Designing a nanobody against a SpoVT-AbrB domain-containing protein

The binder covers a patch made of a short loop, the end of a helix with the loop that follows it, and a strand near the C-terminus. This surface belongs to a SpoVT-AbrB domain-containing protein from Alkalihalobacillus. All structures here are generated by a model, and all effects on binding are predicted from them, not measured.

Target: MNQKKNNIVICNLINGTSVRIPKIIRTRLGISSGDEIVIKTNNKLDGLILFKSGGNTKENQVVLSEDGRIWIPVELRRQLQIEKGTDFEIHINNNHEITLKVIKIK

Starting nanobody: QVQLQESGGGLVQAGGSLRLSCAASGSTSDIFTMGWYRQAPGKEREFVAAITNLGYTGYADSVKGRFTISRDNAKNTVYLQMNSLKPEDTAVYYCAVRGPRNVRSPYWGQGTQVTVSS

A model of the two together, with the target as the first chain:
């Protein structure tokens, strides 16, 4: 369930494993279903960085689903202690990358 | 609640080393990530390093290769080994831990001054 406040978008962890990228963000960044998305932890270890794959990389890559979902690899969920009930603030940074900052909301 | 006690700051010449420590006490079972931030006069607080309870680490680009973060889970203590210190490393260094499940912001320590003279 997504919660929206003014200029902050909140996304929830679906079934403990995935997150849906809002269409407005997908449209702004020109990403579509079937695109390969690089996903990695940020340096602070409190969030994830996602961006459209430019080709060969050693980072985890996941495919954006038809309904805009990204599956979060289990290793990244372990690293950030992401579990059922986790929510994220979702933003676009100055490098045109998606950022998911981990927050806890009940 | 969580209480954080930093130590190890001081004055050091450029090229020198310091080791910071931060011990967490209180309701420590909720601690997932421990880390360090720093703030120089007139600047915003910036991230330095973080470590998870499983040993995964992250560093700011400006300190990568010079600073090493480590932690002792049994003591709920995080350490920052700072080598090859530069005058631009001068700042108040703050310990931070990610707190209870329902808290968005980390718990902060009181800070310890690190001053690197040229």
């Amino acid at each position: 369930m997504n919660q929206k406040k003014n200029n902050i978008v909140i996304c929830n962890l679906i079934n403990g494993t995935s997150v849906r990228i809002p269409k407005i963000i997908r449209t702004r960044l020109g990403i579509s279903s079937g695109d390969e998305i690089v996903i990695k932890t940020n340096n602070k270890l409190d969030g994830l960085i996602l961006f459209k794959s430019g080709g060969n990389t050693k980072e985890n890559q996941v495919v954006l689903s038809e309904d805009g979902r990204i599956w979060i690899p289990v290793e990244l969920r372990r690293q950030l202690q992401i579990e059922k009930g986790t929510d994220f603030e979702i933003h676009i940074n100055n490098n045109h990358e998606i950022t998911l900052k981990v927050i806890k909301i009940k | 609640q969580v209480q954080l006690q930093e130590s190890g700051g001081g004055l050091v010449q450029a090229g020198g080393s310091l080791r910071l420590s931060c011990a967490a006490s209180g309701s420590t079972s909720d601690i997932f990530t421990m880390g360090w931030y720093r703030q120089a006069p007139g600047k915003e607080r910036e991230f330095v390093a973080a470590i998870t309870n499983l040993g995964y680490t992250g560093y700011a680009d400006s300190v990568k290769g010079r600073f090493t973060i480590s932690r002792d889970n049994a003591k709920n203590t995080v350490y920052l080994q700072m080598n090859s210190l530069k005058p631009e490393d001068t700042a108040v260094y703050y310990c931070a831990v990610r707190g209870p499940r329902n808290v968005r912001s980390p718990y902060w320590g009181q800070g310890t001054q690190v001053t690197v003279s040229s």

Numbering runs sequentially along each chain, without an antibody scheme. Substitutions are always in the binder, and each variant is compared with the template, the best design so far.

At the start, binder F32 in CDR1 lies against target Q81. In CDR2, T52 rests on target L45, N53 hydrogen-bonds to target Q81, and Y56 lies on target Q79. Framework F47 covers target N43 and K44, while R101 and R104 in CDR3 meet the target's terminal strand.

What does F32->Y do in CDR1?

Result: It is predicted to be advantageous. The ring keeps its contact with target Q81 and now also reaches target I105, as does binder V103. The added hydroxyl may suit this partly polar site, though the gain shows up as packing. This variant becomes the template.

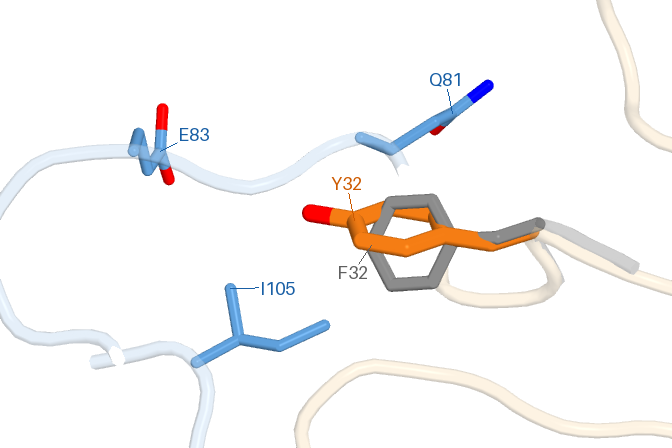
F32->Y beside target Q81, E83 and I105, with the old side chain gray, the new one orange and target residues blue. Only one of the repeated predictions is pictured each time, with dashes for its possible hydrogen bonds; a bond that most other predictions lack is treated as absent in the text.

What about G58->D in CDR2?

Result: The substitution is predicted to be severely damaging. Glycine only grazes target N43 and L45, and with aspartate the model finds no reliable binding arrangement. There may be little room for a side chain beside this loop.

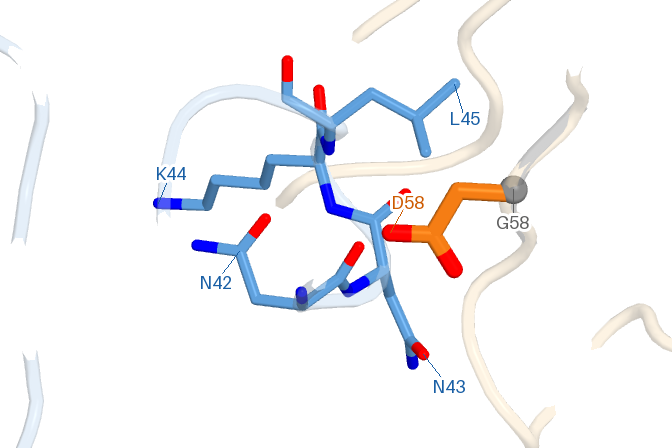
G58->D, laid onto the template's pose, near target N43, K44 and L45.

How do Y32->F in CDR1 and L54->N in CDR2 fare together?

Result: The pair is predicted to be damaging, and the binder's placement becomes uncertain. Y32 lies on target Q81 and I105 in the template, while L54 only brushes target R78 and Q81. Undoing the earlier gain at 32 could account for the decline, so asparagine cannot be judged separately.

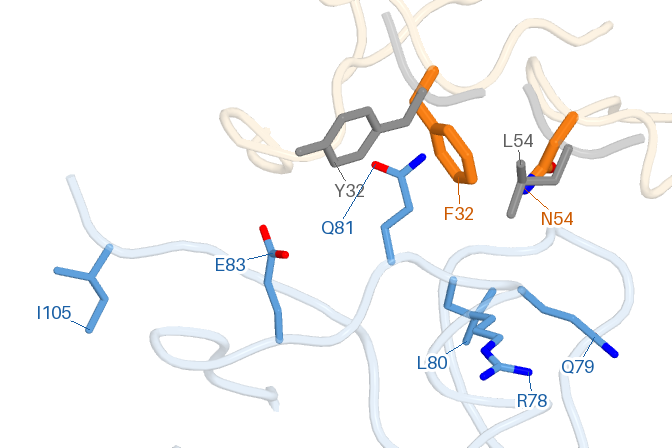
Y32->F and L54->N near target R78, Q81 and I105.

What if Y32->F comes with G58->Q, and with G99->L in CDR3?

Result: Heavy damage is predicted, and no convincing complex forms. The variant drops the favored tyrosine and again puts a side chain at 58. G99 has no steady partner on the target, and its share of the loss is unknown.

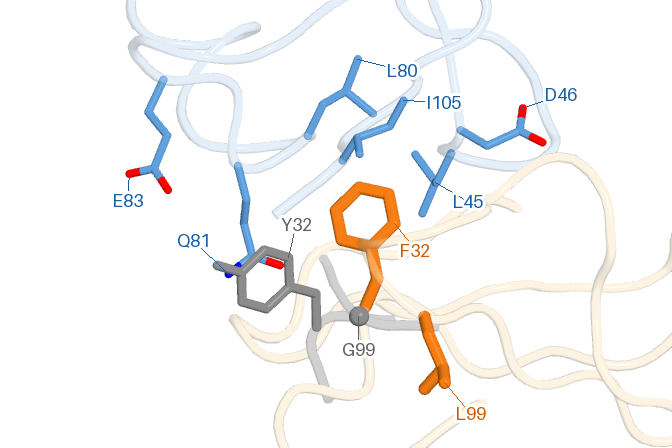
Y32->F and G99->L near target L45, D46, Q81 and I105.

Now take Y56->W in CDR2 with R98->K and R104->Y in CDR3. What follows?

Result: This set is predicted to be highly damaging. In the template, Y56 hydrogen-bonds to target E75 and lies on Q79, R98 skims target D46, and R104 forms a salt bridge with target E89. The variant cannot be placed reliably. Losing the hydroxyl at 56 or the charge at 104 might explain that.

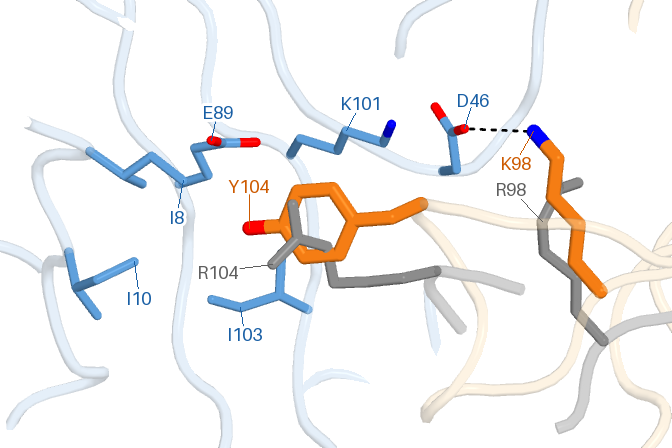
R104->Y and R98->K near target D46, E89, K101 and I103.

How does the interface take Y56->A and G58->Y in CDR2, with V103->W in CDR3?

Result: The prediction is strongly damaging, with no settled binding mode. Alanine removes the ring that covers target Q79, tyrosine replaces the glycine beside target L45, and tryptophan puts bulk where valine fits against target V102, I103 and I105. Any of these could be responsible.

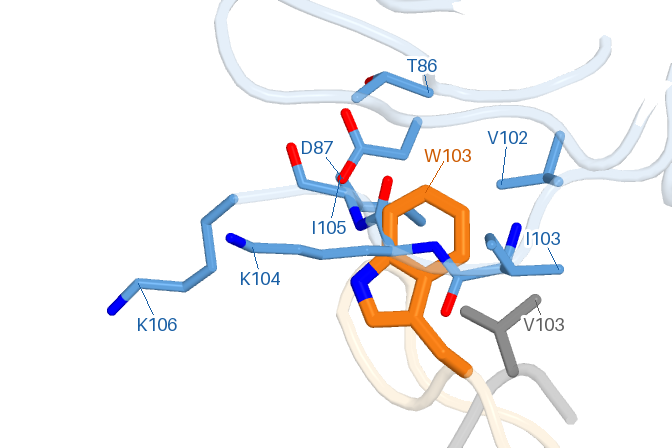
V103->W, laid onto the template's pose, near target V102, I103 and I105.

What happens with A50->L, T52->W and Y56->F, all in CDR2?

Result: Together they are predicted to be very damaging, and the model cannot place the binder with confidence. A50 and T52 are small residues facing target L45, so enlarging both may crowd that loop. Phenylalanine also lacks the hydroxyl that bonds to target E75.

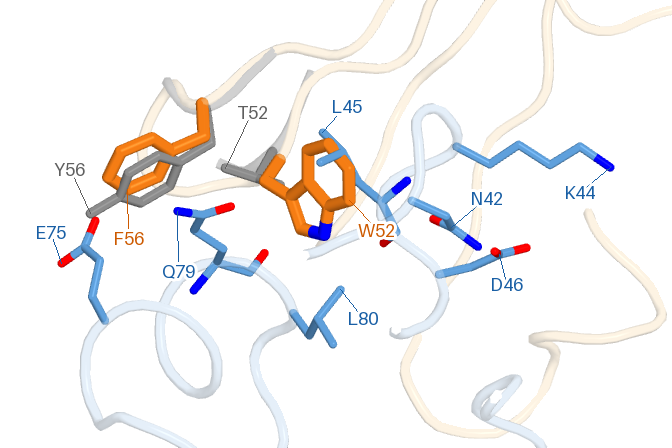
Y56->F and T52->W, laid onto the template's pose, near target L45, E75 and Q79.

And L54->R in CDR2, with V103->R and S105->K in CDR3?

Result: This combination is predicted to be strongly advantageous. Where leucine made only glancing contact, R54 hydrogen-bonds to target Q81 and the backbone of R78. Binder R103 gives up valine's packing on target I105 but bonds to the backbone of target L80 and Q81, and its own backbone pairs with target I103. Binder Y32 gains bonds to the backbone of target L45, Q79 and L80, although N53 loses its bond to target Q81.

Helix ends expose carbonyl oxygens, which plausibly suits arginine's long reach and hydrogen-bond donors. Neither serine nor lysine at 105 holds a steady contact. The credit belongs to the set, and all three substitutions enter the template.

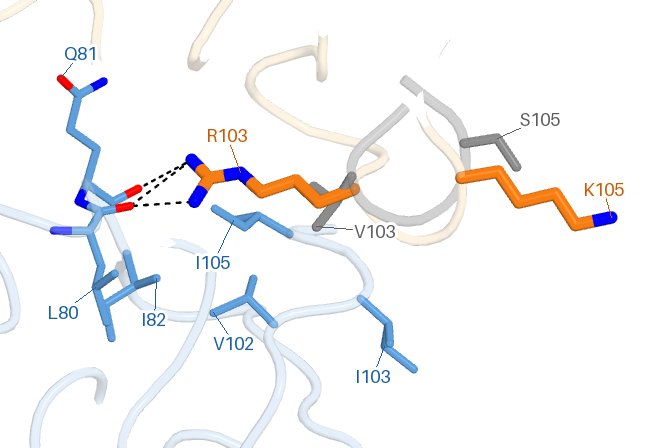
V103->R and S105->K near target L80, Q81, V102 and I103.

What comes of T33->A in CDR1 with R101->T in CDR3?

Result: They are predicted to be severely damaging. R101 forms a salt bridge with target E83, and both packs and pairs backbones with target I105. Threonine trades all this for a bond to the backbone of target K104. Alanine loses a faint contact with target L45, and Y32 loses its bonds to target L45 and L80. New contacts from binder R98 and N102 evidently do not compensate.

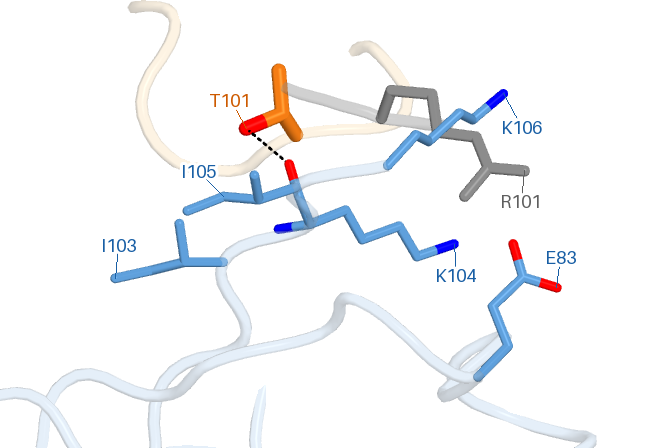
R101->T near target E83, K104 and I105.

How about T52->Y and R54->S in CDR2, with R103->L in CDR3?

Result: Major damage is predicted, leaving no trustworthy complex. Serine is probably too short to replace R54's bonds to the target helix, and leucine's side chain cannot make those of R103. Tyrosine also adds bulk against target L45.

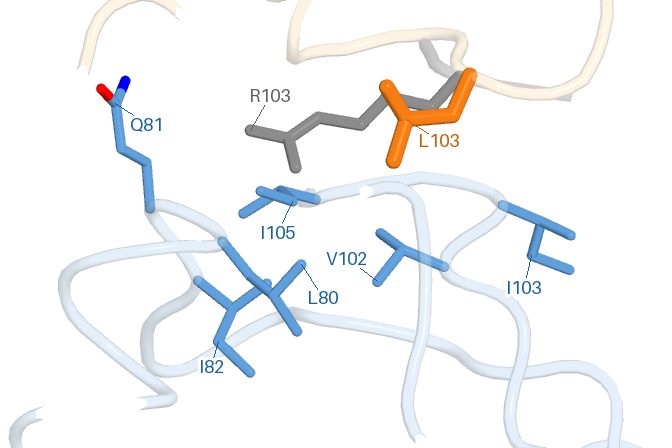
R103->L, laid onto the template's pose, near target L80, Q81 and V102.

What is the effect of Y32->T in CDR1 with Y56->F in CDR2?

Result: These are predicted to be highly damaging, and the binding geometry becomes unclear. Y56 now simply lies on target Q79, which phenylalanine could in principle also do. The likelier cause is threonine, which lacks the reach of Y32 toward the backbone of target L45, Q79 and L80.

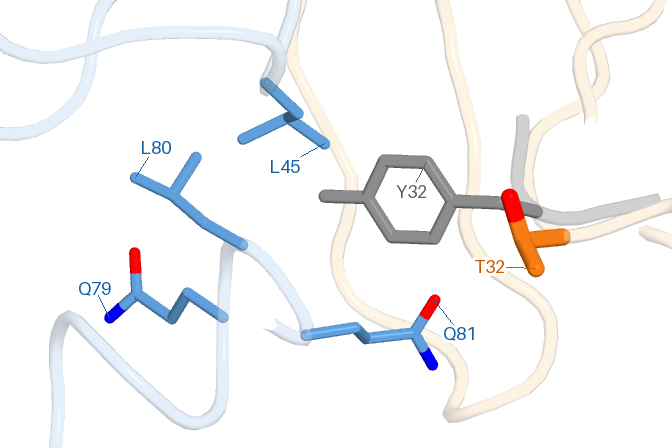
Y32->T near target L45, Q79, L80 and Q81.

What do P100->L and P106->L do in CDR3?

Result: The pair is predicted to be advantageous. L100 grazes target Q81 as well as I105, which proline already brushed, and position 106 stays without a steady contact. Binder R98 settles against target D46, while the bonds from Y32 to target L80 and from R54 to target Q81 disappear. These contacts do not clearly explain the gain, though removing prolines may let the loop relax. Both leucines join the template.

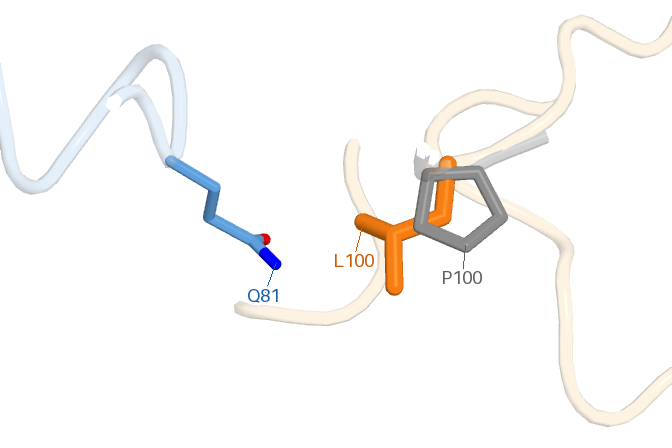
P100->L beside target Q81.

How does N102->L fare in the same loop?

Result: It is predicted to be strongly damaging. Asparagine hardly meets target I103, and leucine hardly meets target K104 and I105. Yet its neighbors suffer: R101 loses its backbone pairing with target I105, and R103 its bonds to target L80 and Q81. N102 probably helps shape the loop that presents both arginines.

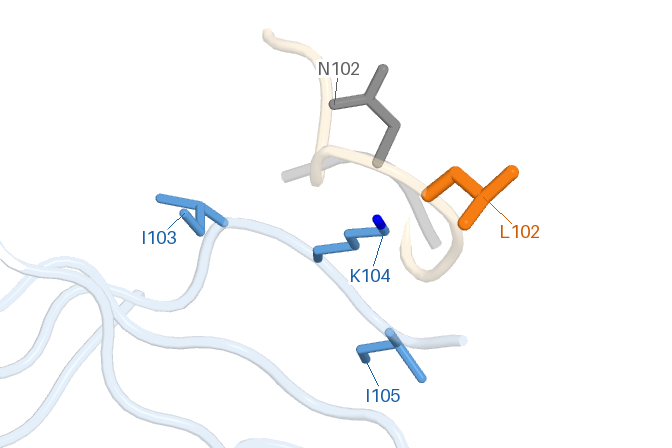
N102->L near target I103, K104 and I105.

What about R54->P in CDR2?

Result: Proline is predicted to be very damaging. The bond to the backbone of target R78 is gone, and packing on target Q81 dwindles to a touch. This single substitution supports a real role for R54, although proline may also distort CDR2.

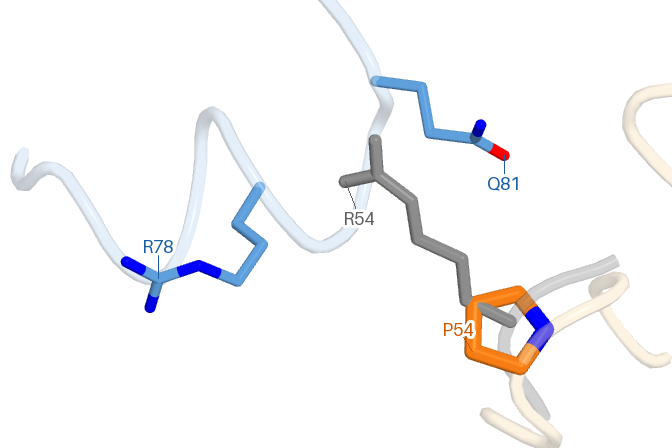
R54->P near target R78 and Q81.

What happens when T52->E and Y59->E are combined in CDR2?

Result: A severely damaging effect is predicted. E52 keeps threonine's packing on target L45 and adds a bond to target Q81, and position 59 keeps its backbone bond to target N43. However, Y32 loses its bond to target Q79. The contacts explain little, but placing a carboxylate near backbone carbonyls may be costly.

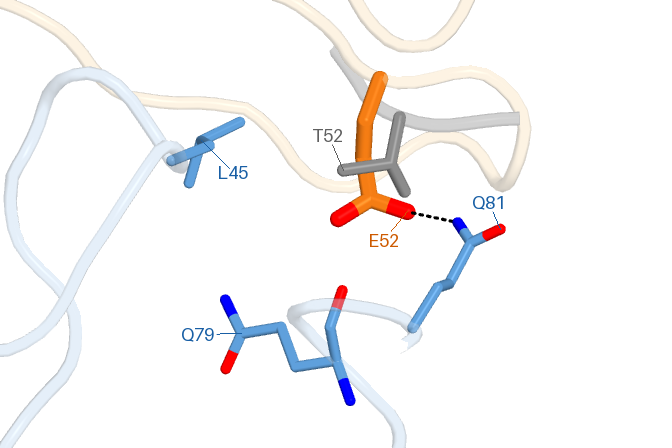
T52->E near target L45, Q79 and Q81.

And G58->R in CDR2, with G99->L and L106->P in CDR3?

Result: The variant is predicted to be heavily damaging, and it docks differently. Position 58 leaves target N43 and L45, and the arginine instead forms a salt bridge with target E83, packs on I105 and bonds to the backbone of K84. Positions 99 and 106 still make no steady contact. Attractive local bonds need not mean a better complex.

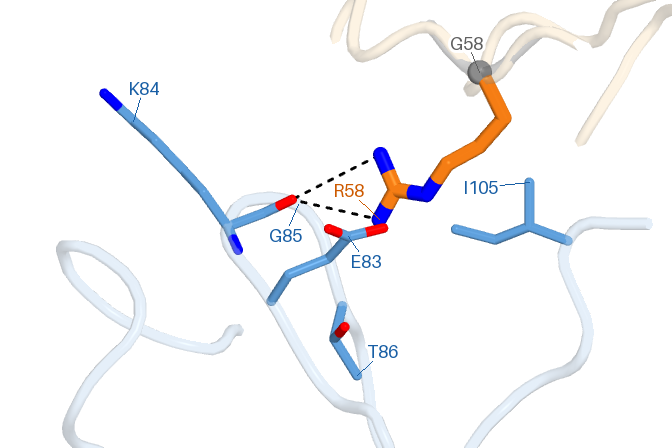
G58->R, with the old binder laid onto the new pose, near target E83, K84 and I105.

The best design overall carries F32->Y, L54->R, P100->L, V103->R, S105->K and P106->L. It is predicted to bind far better than the starting nanobody, with a confidently modelled interface.

Final nanobody: QVQLQESGGGLVQAGGSLRLSCAASGSTSDIYTMGWYRQAPGKEREFVAAITNRGYTGYADSVKGRFTISRDNAKNTVYLQMNSLKPEDTAVYYCAVRGLRNRRKLYWGQGTQVTVSS

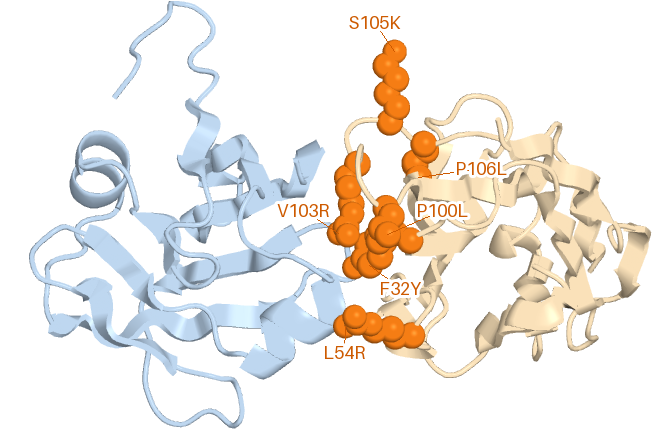
The final complex, with the target pale blue, the binder pale orange and side chains that differ from the start as orange spheres.

What does this target want from a binder? The predictions favor long hydrogen-bond donors aimed at the backbone around its helix end: tyrosine at binder position 32 for target L45 and Q79, arginine at 54 for target R78, and arginine at 103 for target L80 and Q81. They favor a CDR3 whose backbone pairs with target I103 and I105, with N102 retained and with R101 and R98 meeting target E83 and D46. Leucines at 100 and 106 are preferred as a pair over prolines.

Binder F47, T52 and Y59 hold the target loop from N43 to L45, and Y56 covers target Q79. Here the predictions favor keeping glycine at 58 and a small, neutral residue at 52, though the evidence for 52 comes only from combined substitutions. They argue against crowding this loop, shortening the donors, or putting proline at 54 or leucine at 102.